Designing a nanobody against CheW

Our target is the purine-binding chemotaxis protein CheW from an unclassified Bacillus.

Target sequence: MNSLKYIVFRIGNQDFGVPVSFVISIEKVIDLSDFPQMPKYVKGLTTIRDAVVPVLDMSQILFNRTLETNEDGIIILIDINGSQVGMMVNEAKEILDVPESEVKEIDGLFSQNASYLIGVVRANDTLINLLNPIEMLQNIDGIDEIIEQSRQTVN

Starting nanobody, numbered sequentially along the chain: EVQLVESGGGLVQPGGSLRLSCAASGRTDSILEVGWFRQAPGKGRELVASIAAFVDYTYYPDSVEGRFTISRDNAKRMVYLQMNSLRAEDTAVYYCAAAVLTSGTTSYVYWGQGTQVTVSS

Co-folded model of the target and the binder:
């Protein structure tokens, strides 16, 4: 049986998952700092365990809409090849084992414009959109510069 | 559902080394992070090392960085703390703790009973 574990989280009324193999921890939002000419998809910078981490508004990235609440929001801290990035979402819900056979490809429009969507799975009468965070970051204009600047920022 | 048992504590001279072990059992596939905490008499618990379960990430506070090393052996369900260059201020009860997703965040909810480390000449 081939299955992978995902952290399931919510943005607005929709559920998403990222592989646990990228996840360091799940944190409350604390003390976001602005910087000049910050892209709309960046909520700010924060310090987690002595590292300065850019915090990305996942609603802005996925839906071009600002996440509705950031005081009650959650940061899913991910590690991609030594770079730490925070994904700000409304809620982190569970860890889900997903058999490969239950993952369905997304029809049409979004699959062409969203290579980062691995597919969808239905769990507990809810559709969960599975995301590849490496592909997601590669499709965001300016993200490499934001990550690099965060690494050089003294906290 | 998760049980943690520490071992390896004892008496050691300043400058010496000690290796602590944490054996995990139960539903260990739900663990996102394992940490070592210590508590000296009259003080609160402090994190001295943590290691992520699924990604190559470790953390150490400044007080122990360079002296302590956390590692894991997934086949044996063990987490280790190698403590080098020990000082009198490292004297404490050391606890292994496991963090899981609860109430929307990663939280340390499973704790061992602790093992005493005493650094004395």

Every structure we discuss is computed, and every binding outcome is predicted from those models rather than measured.

1. The binder with L32I, E33N and A99G should bind more avidly than our starting point. In CDR1, Ile32 keeps leucine's contact with target Ile95 but lets go of Ile7. Neutral Asn33 gives up the salt bridge to target Arg49, which now hydrogen-bonds to binder Tyr57. Gly99, like the alanine, makes no lasting contact. These contacts hardly explain the gain, but all three substitutions enter our working design.

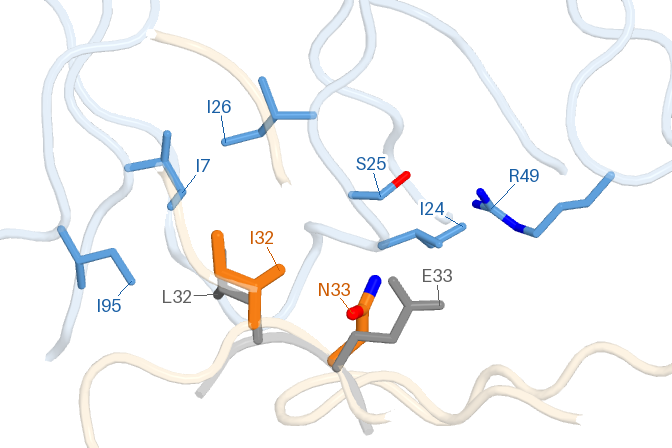
L32I and E33N near target Ile7, Arg49 and Ile95, with old side chains gray, new ones orange and target residues blue. These views use one predicted model apiece and draw its polar contacts as dashes; some don't hold up in repeat predictions, and the text doesn't count them.

2. Next we examine N33Y, Y57L and T105P, and the prediction is a large loss relative to the working design. No reliable complex emerges. Binder Tyr57 normally rests on target Ile24 while hydrogen-bonding to Arg49, and leucine has neither its ring nor its hydroxyl. Proline may also strain CDR3, so we cannot assign the blame.

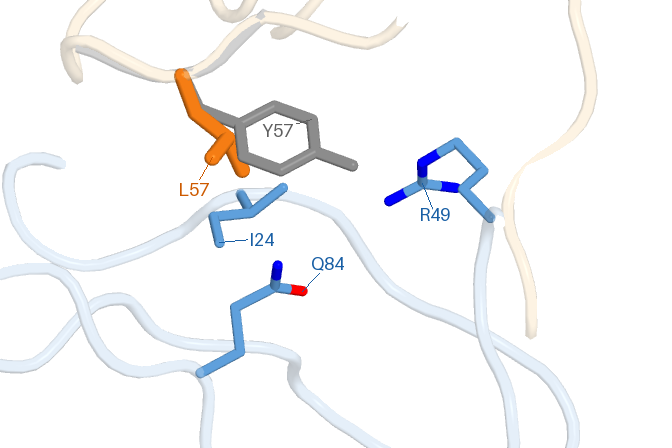
Y57L overlaid on the earlier pose, near target Ile24, Arg49 and Gln84.

3. The F54Y, V55S, G104S mutant is expected to engage CheW about as strongly as the working design. In CDR2, Tyr54 preserves the ring's packing against target Lys5 and Val20 and adds Ile95. Ser55 trades packing on target Ile24 and Asp79 for a hydrogen bond to the Val23 backbone. Ser104 makes no stable contact, and binder Asp29 loses its salt bridge to target Lys5. Gains and losses may cancel, and we keep the working design.

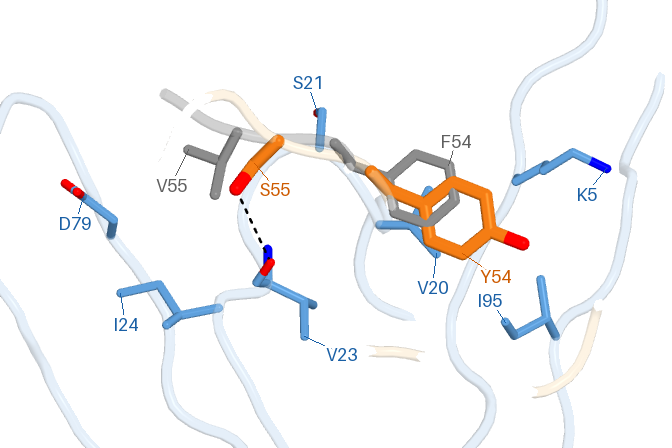
F54Y and V55S near target Lys5, Val20, Val23 and Ile95.

4. Now the change is D29L, S50R and Y57H, and the predicted hold is much looser. We get no trustworthy pose, so we reason from the old contacts. Binder Leu29 cannot form a salt bridge with target Lys5, and His57 offers target Ile24 a smaller ring. Binder Ser50 grazes target Arg49, so an arginine there could bring crowding and repulsion.

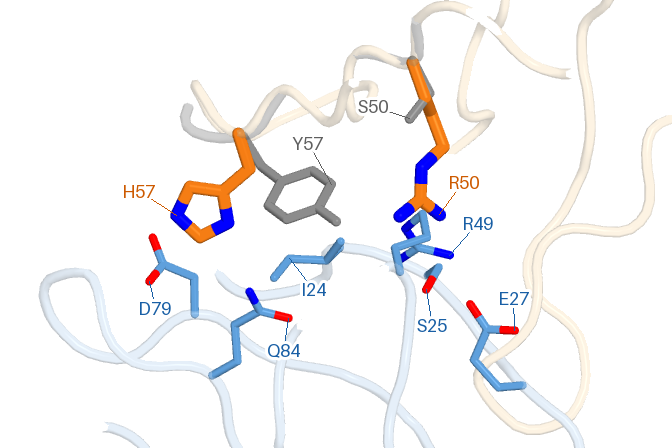
Y57H and S50R overlaid on the earlier pose, near target Ile24 and Arg49.

5. Our note on D29I, G104D and T105N reads: probably a worse binder. Ile29 touches target Lys5 without pairing with its charge, Asp104 finds no steady partner, and Asn105 leaves target Glu27 and Lys28 for Ile74. New packing appears elsewhere, but binder Thr106 loses its hydrogen bonds to the target Ile26 backbone, plausibly releasing CDR3 from that strand.

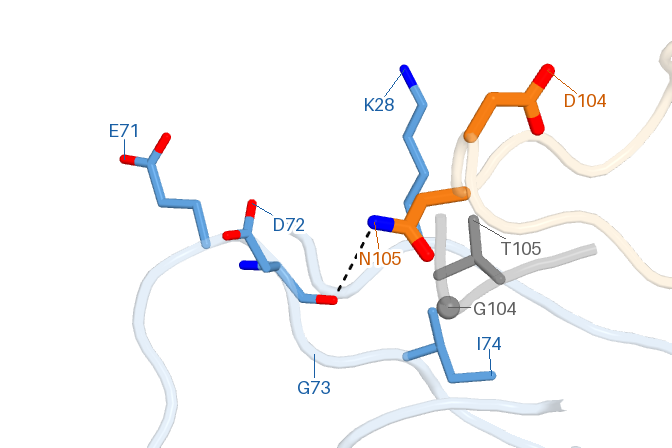
T105N and G104D near target Lys28 and Ile74, with the old binder overlaid on the new pose.

6. The binder with Y57R, Y59L and G104T should bind far less avidly than the working design. Arg57 gains a salt bridge to target Asp79 and a hydrogen bond to the Gly82 backbone, but drops the bond to Arg49. Leu59 still touches target Arg49 but loses tyrosine's packing and hydrogen bond with Asp50. Thr104 only brushes the surface, and binder Asp29 parts from target Lys5. A new salt bridge evidently need not repay what is lost.

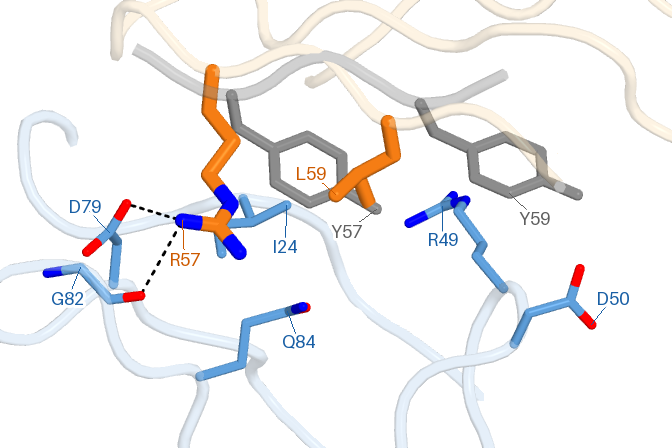
Y57R and Y59L near target Arg49, Asp50, Asp79 and Gly82.

7. For N33S, V55I and T105M, we examine binding and find a predicted loss. Ser33 lacks even asparagine's faint contacts. Ile55 exchanges target Ser21 for Phe22, while Met105 exchanges target Glu27 for Ile26. Both larger side chains still pack, so the contacts give no clear cause.

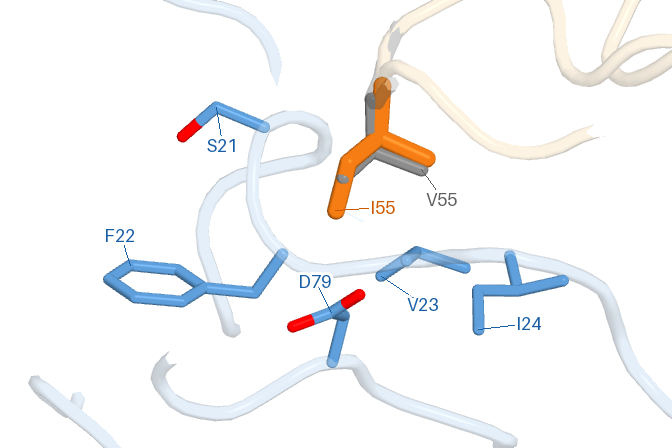
V55I near target Ser21, Phe22, Ile24 and Asp79.

8. The A52S, Y57R, T105P mutant engages CheW far less strongly in the prediction. The nanobody docks differently: Ser52 and Arg57 leave target Ile24 and merely skim Leu109 and the Asn13–Gln14 region, respectively. Pro105 holds nothing steadily. Changing binder Tyr57 and Thr105 together may remove too much support for the original pose.

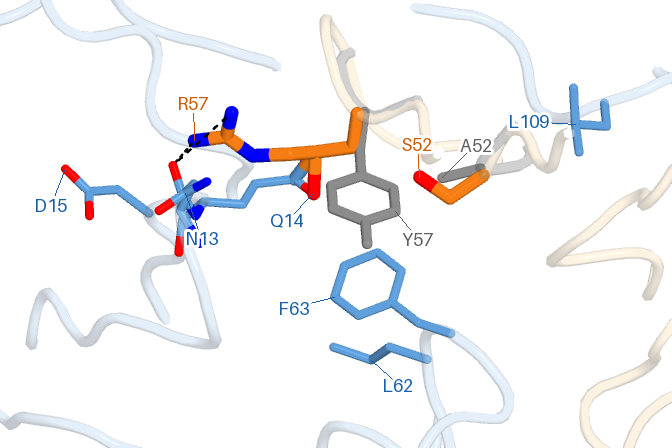
Y57R and A52S near target Asn13, Gln14 and Leu109, with the old binder overlaid on the new pose.

9. Here the change is D56N, G104F and T106K, and the modelled hold is looser. Asn56 loses a marginal contact with target Asp79, and Phe104, for all its bulk, only grazes Ile74. Lys106 loses threonine's hydrogen bonds to target Ile26, including the one between backbones. Binder Asp29 and Phe54 also release target Lys5. As in mutant 5, the CDR3 attachment to the strand seems to matter.

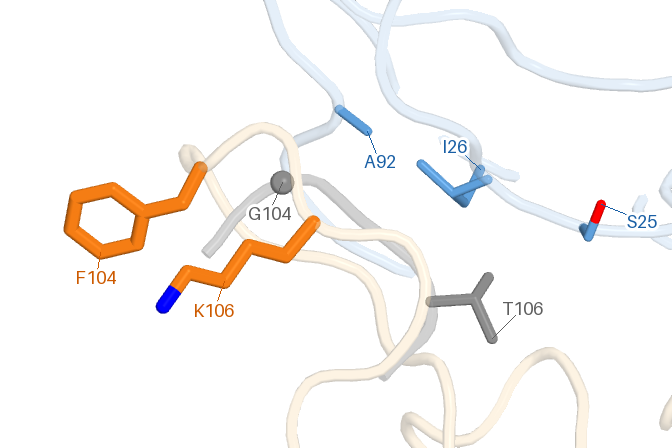
G104F and T106K near target Ser25, Ile26 and Ala92.

10. We mark F54A, Y59K and L101E as probably a far worse binder. The model cannot place it with confidence. Ala54 removes the ring covering target Lys5 and Val20, and Lys59 brings positive charge toward target Arg49. Glu101 puts a carboxylate where leucine packs against target Ile26, Ala92 and Glu94, risking both buried charge and repulsion.

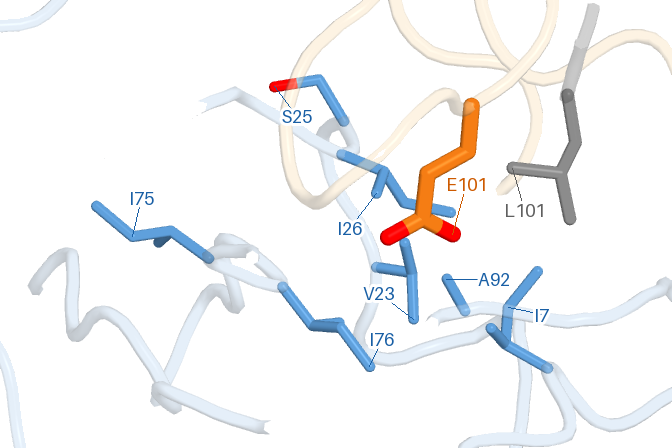
L101E overlaid on the earlier pose, near target Ile26 and Ala92.

11. The binder with N33E, V55P and T105I should bind more avidly than the working design. Glu33 restores the salt bridge to target Arg49, while binder Tyr57 gives up its hydrogen bond there and packs against target Gln84. Pro55 leaves target Asp79 and lies along Ser21, Phe22, Val23 and Ile24, perhaps also stiffening CDR2. Ile105 keeps threonine's branching and its contacts with target Glu27 and Lys28, whose hydrocarbon stems may suit it. We cannot divide the credit, and all three join the working design.

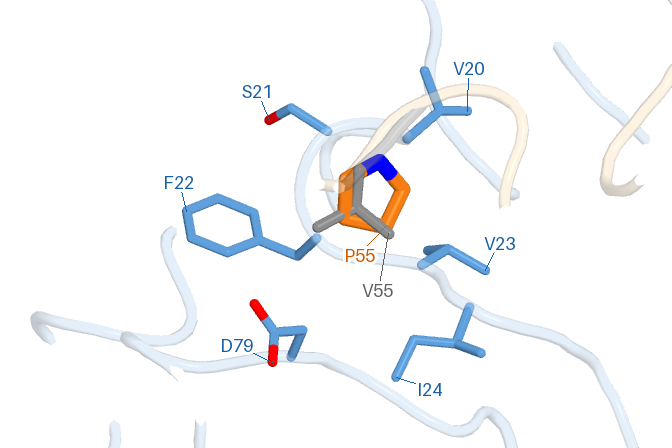
V55P near target Ser21, Phe22, Val23 and Ile24.

12. Examining L101N, I105T and T106V, we find a large predicted loss against this updated design. No dependable pose appears. Polar Asn101 replaces the leucine resting on target Ala92 and Glu94, and Val106 lacks a hydroxyl to offer the target Ile26 backbone. Since Thr105 serves in earlier designs, those two are the likelier suspects.

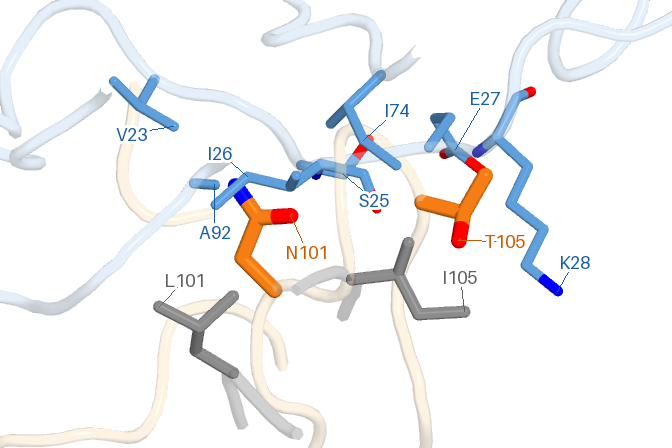
L101N and I105T overlaid on the earlier pose, near target Glu27, Lys28 and Ala92.

13. The S30P, S50G, L101F mutant is expected to engage CheW far less strongly than the working design. Its placement is uncertain. The serines only brush target Ile95 and Arg49, respectively, but proline and glycine could alter the binder's backbone. Phe101 stays hydrophobic, yet may fit leucine's space poorly.

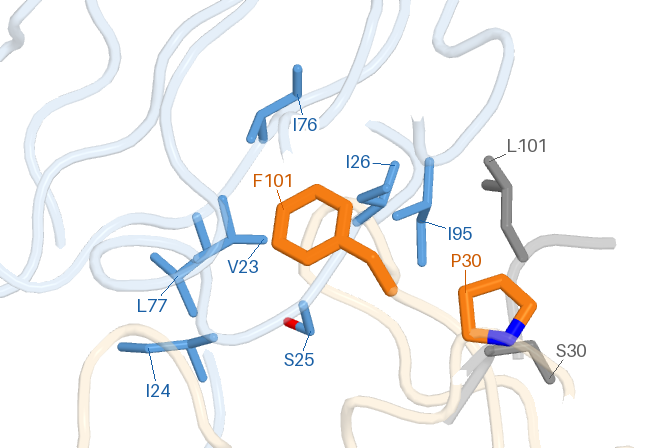
L101F and S30P overlaid on the earlier pose, near target Ile26 and Ile95.

14. The change is S50R, F54M and I105E, and the predicted hold is much looser. Again we have no credible complex. Arg50 could repel target Arg49, Met54 offers target Lys5 and Val20 a flexible chain instead of a ring, and Glu105 could repel target Glu27 despite the neighboring Lys28.

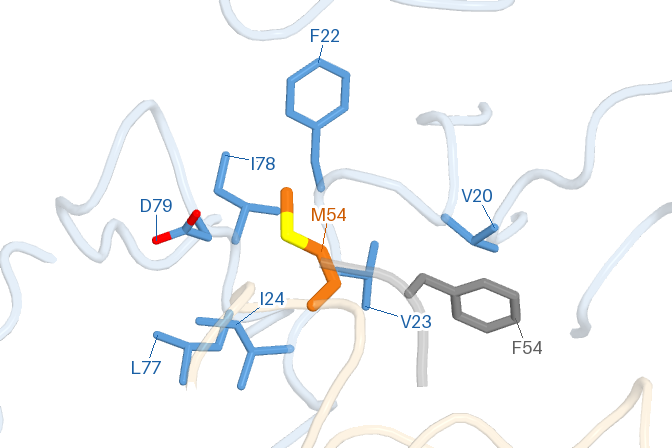
F54M overlaid on the earlier pose, near target Val20, Val23 and Ile24.

15. Our note on F54S, P55G and Y57D reads: probably a far worse binder. No convincing pose is found. These substitutions strip CDR2 of the rings covering target Lys5, Val20 through Ile24, and Gln84. Small or charged replacements presumably cannot supply that packing.

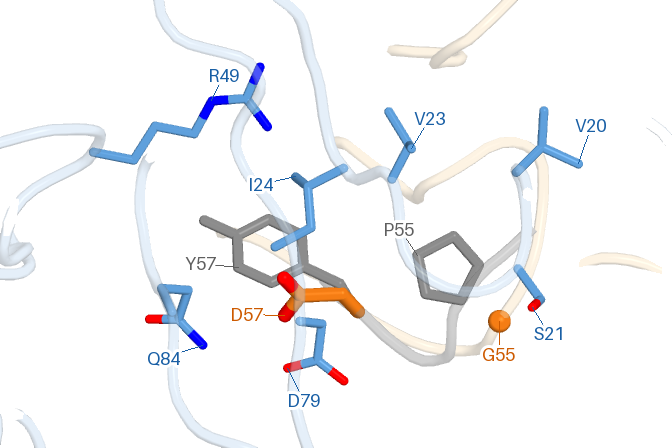
P55G and Y57D overlaid on the earlier pose, near target Ser21, Ile24 and Gln84.

Our best design is therefore mutant 11, carrying L32I, V55P, T105I and A99G, with Glu33 restored. It has a confidently modelled interface and is predicted to bind far better than the start.

Final sequence: EVQLVESGGGLVQPGGSLRLSCAASGRTDSIIEVGWFRQAPGKGRELVASIAAFPDYTYYPDSVEGRFTISRDNAKRMVYLQMNSLRAEDTAVYYCAAGVLTSGITSYVYWGQGTQVTVSS

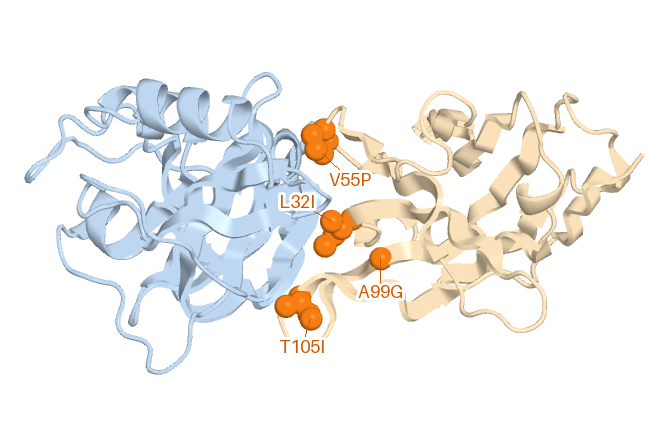
The final complex, with the target pale blue, the binder pale orange and side chains differing from the start as orange spheres.

So what does CheW want? The predictions favor a CDR2 built from rings: an aromatic at 54 over target Lys5 and Val20, proline at 55 along Ser21 through Ile24, Tyr57 against Ile24 and Gln84, and Tyr59 hydrogen-bonded to Asp50. In CDR3, they favor Leu101 against target Ala92 and Glu94, branched Ile105 against Glu27 and Lys28, and Thr106 bonded to the Ile26 backbone. In CDR1, Ile32 covers target Ile95, while acids at 29 and 33 meet Lys5 and Arg49, though neither salt bridge appears indispensable.

The predictions disfavor replacing binder Tyr57 or Leu101, losing the aromatic at 54, putting positive charge near target Arg49, and disturbing the bonds to its Ile26. Because substitutions always come in groups, each of these preferences remains an inference.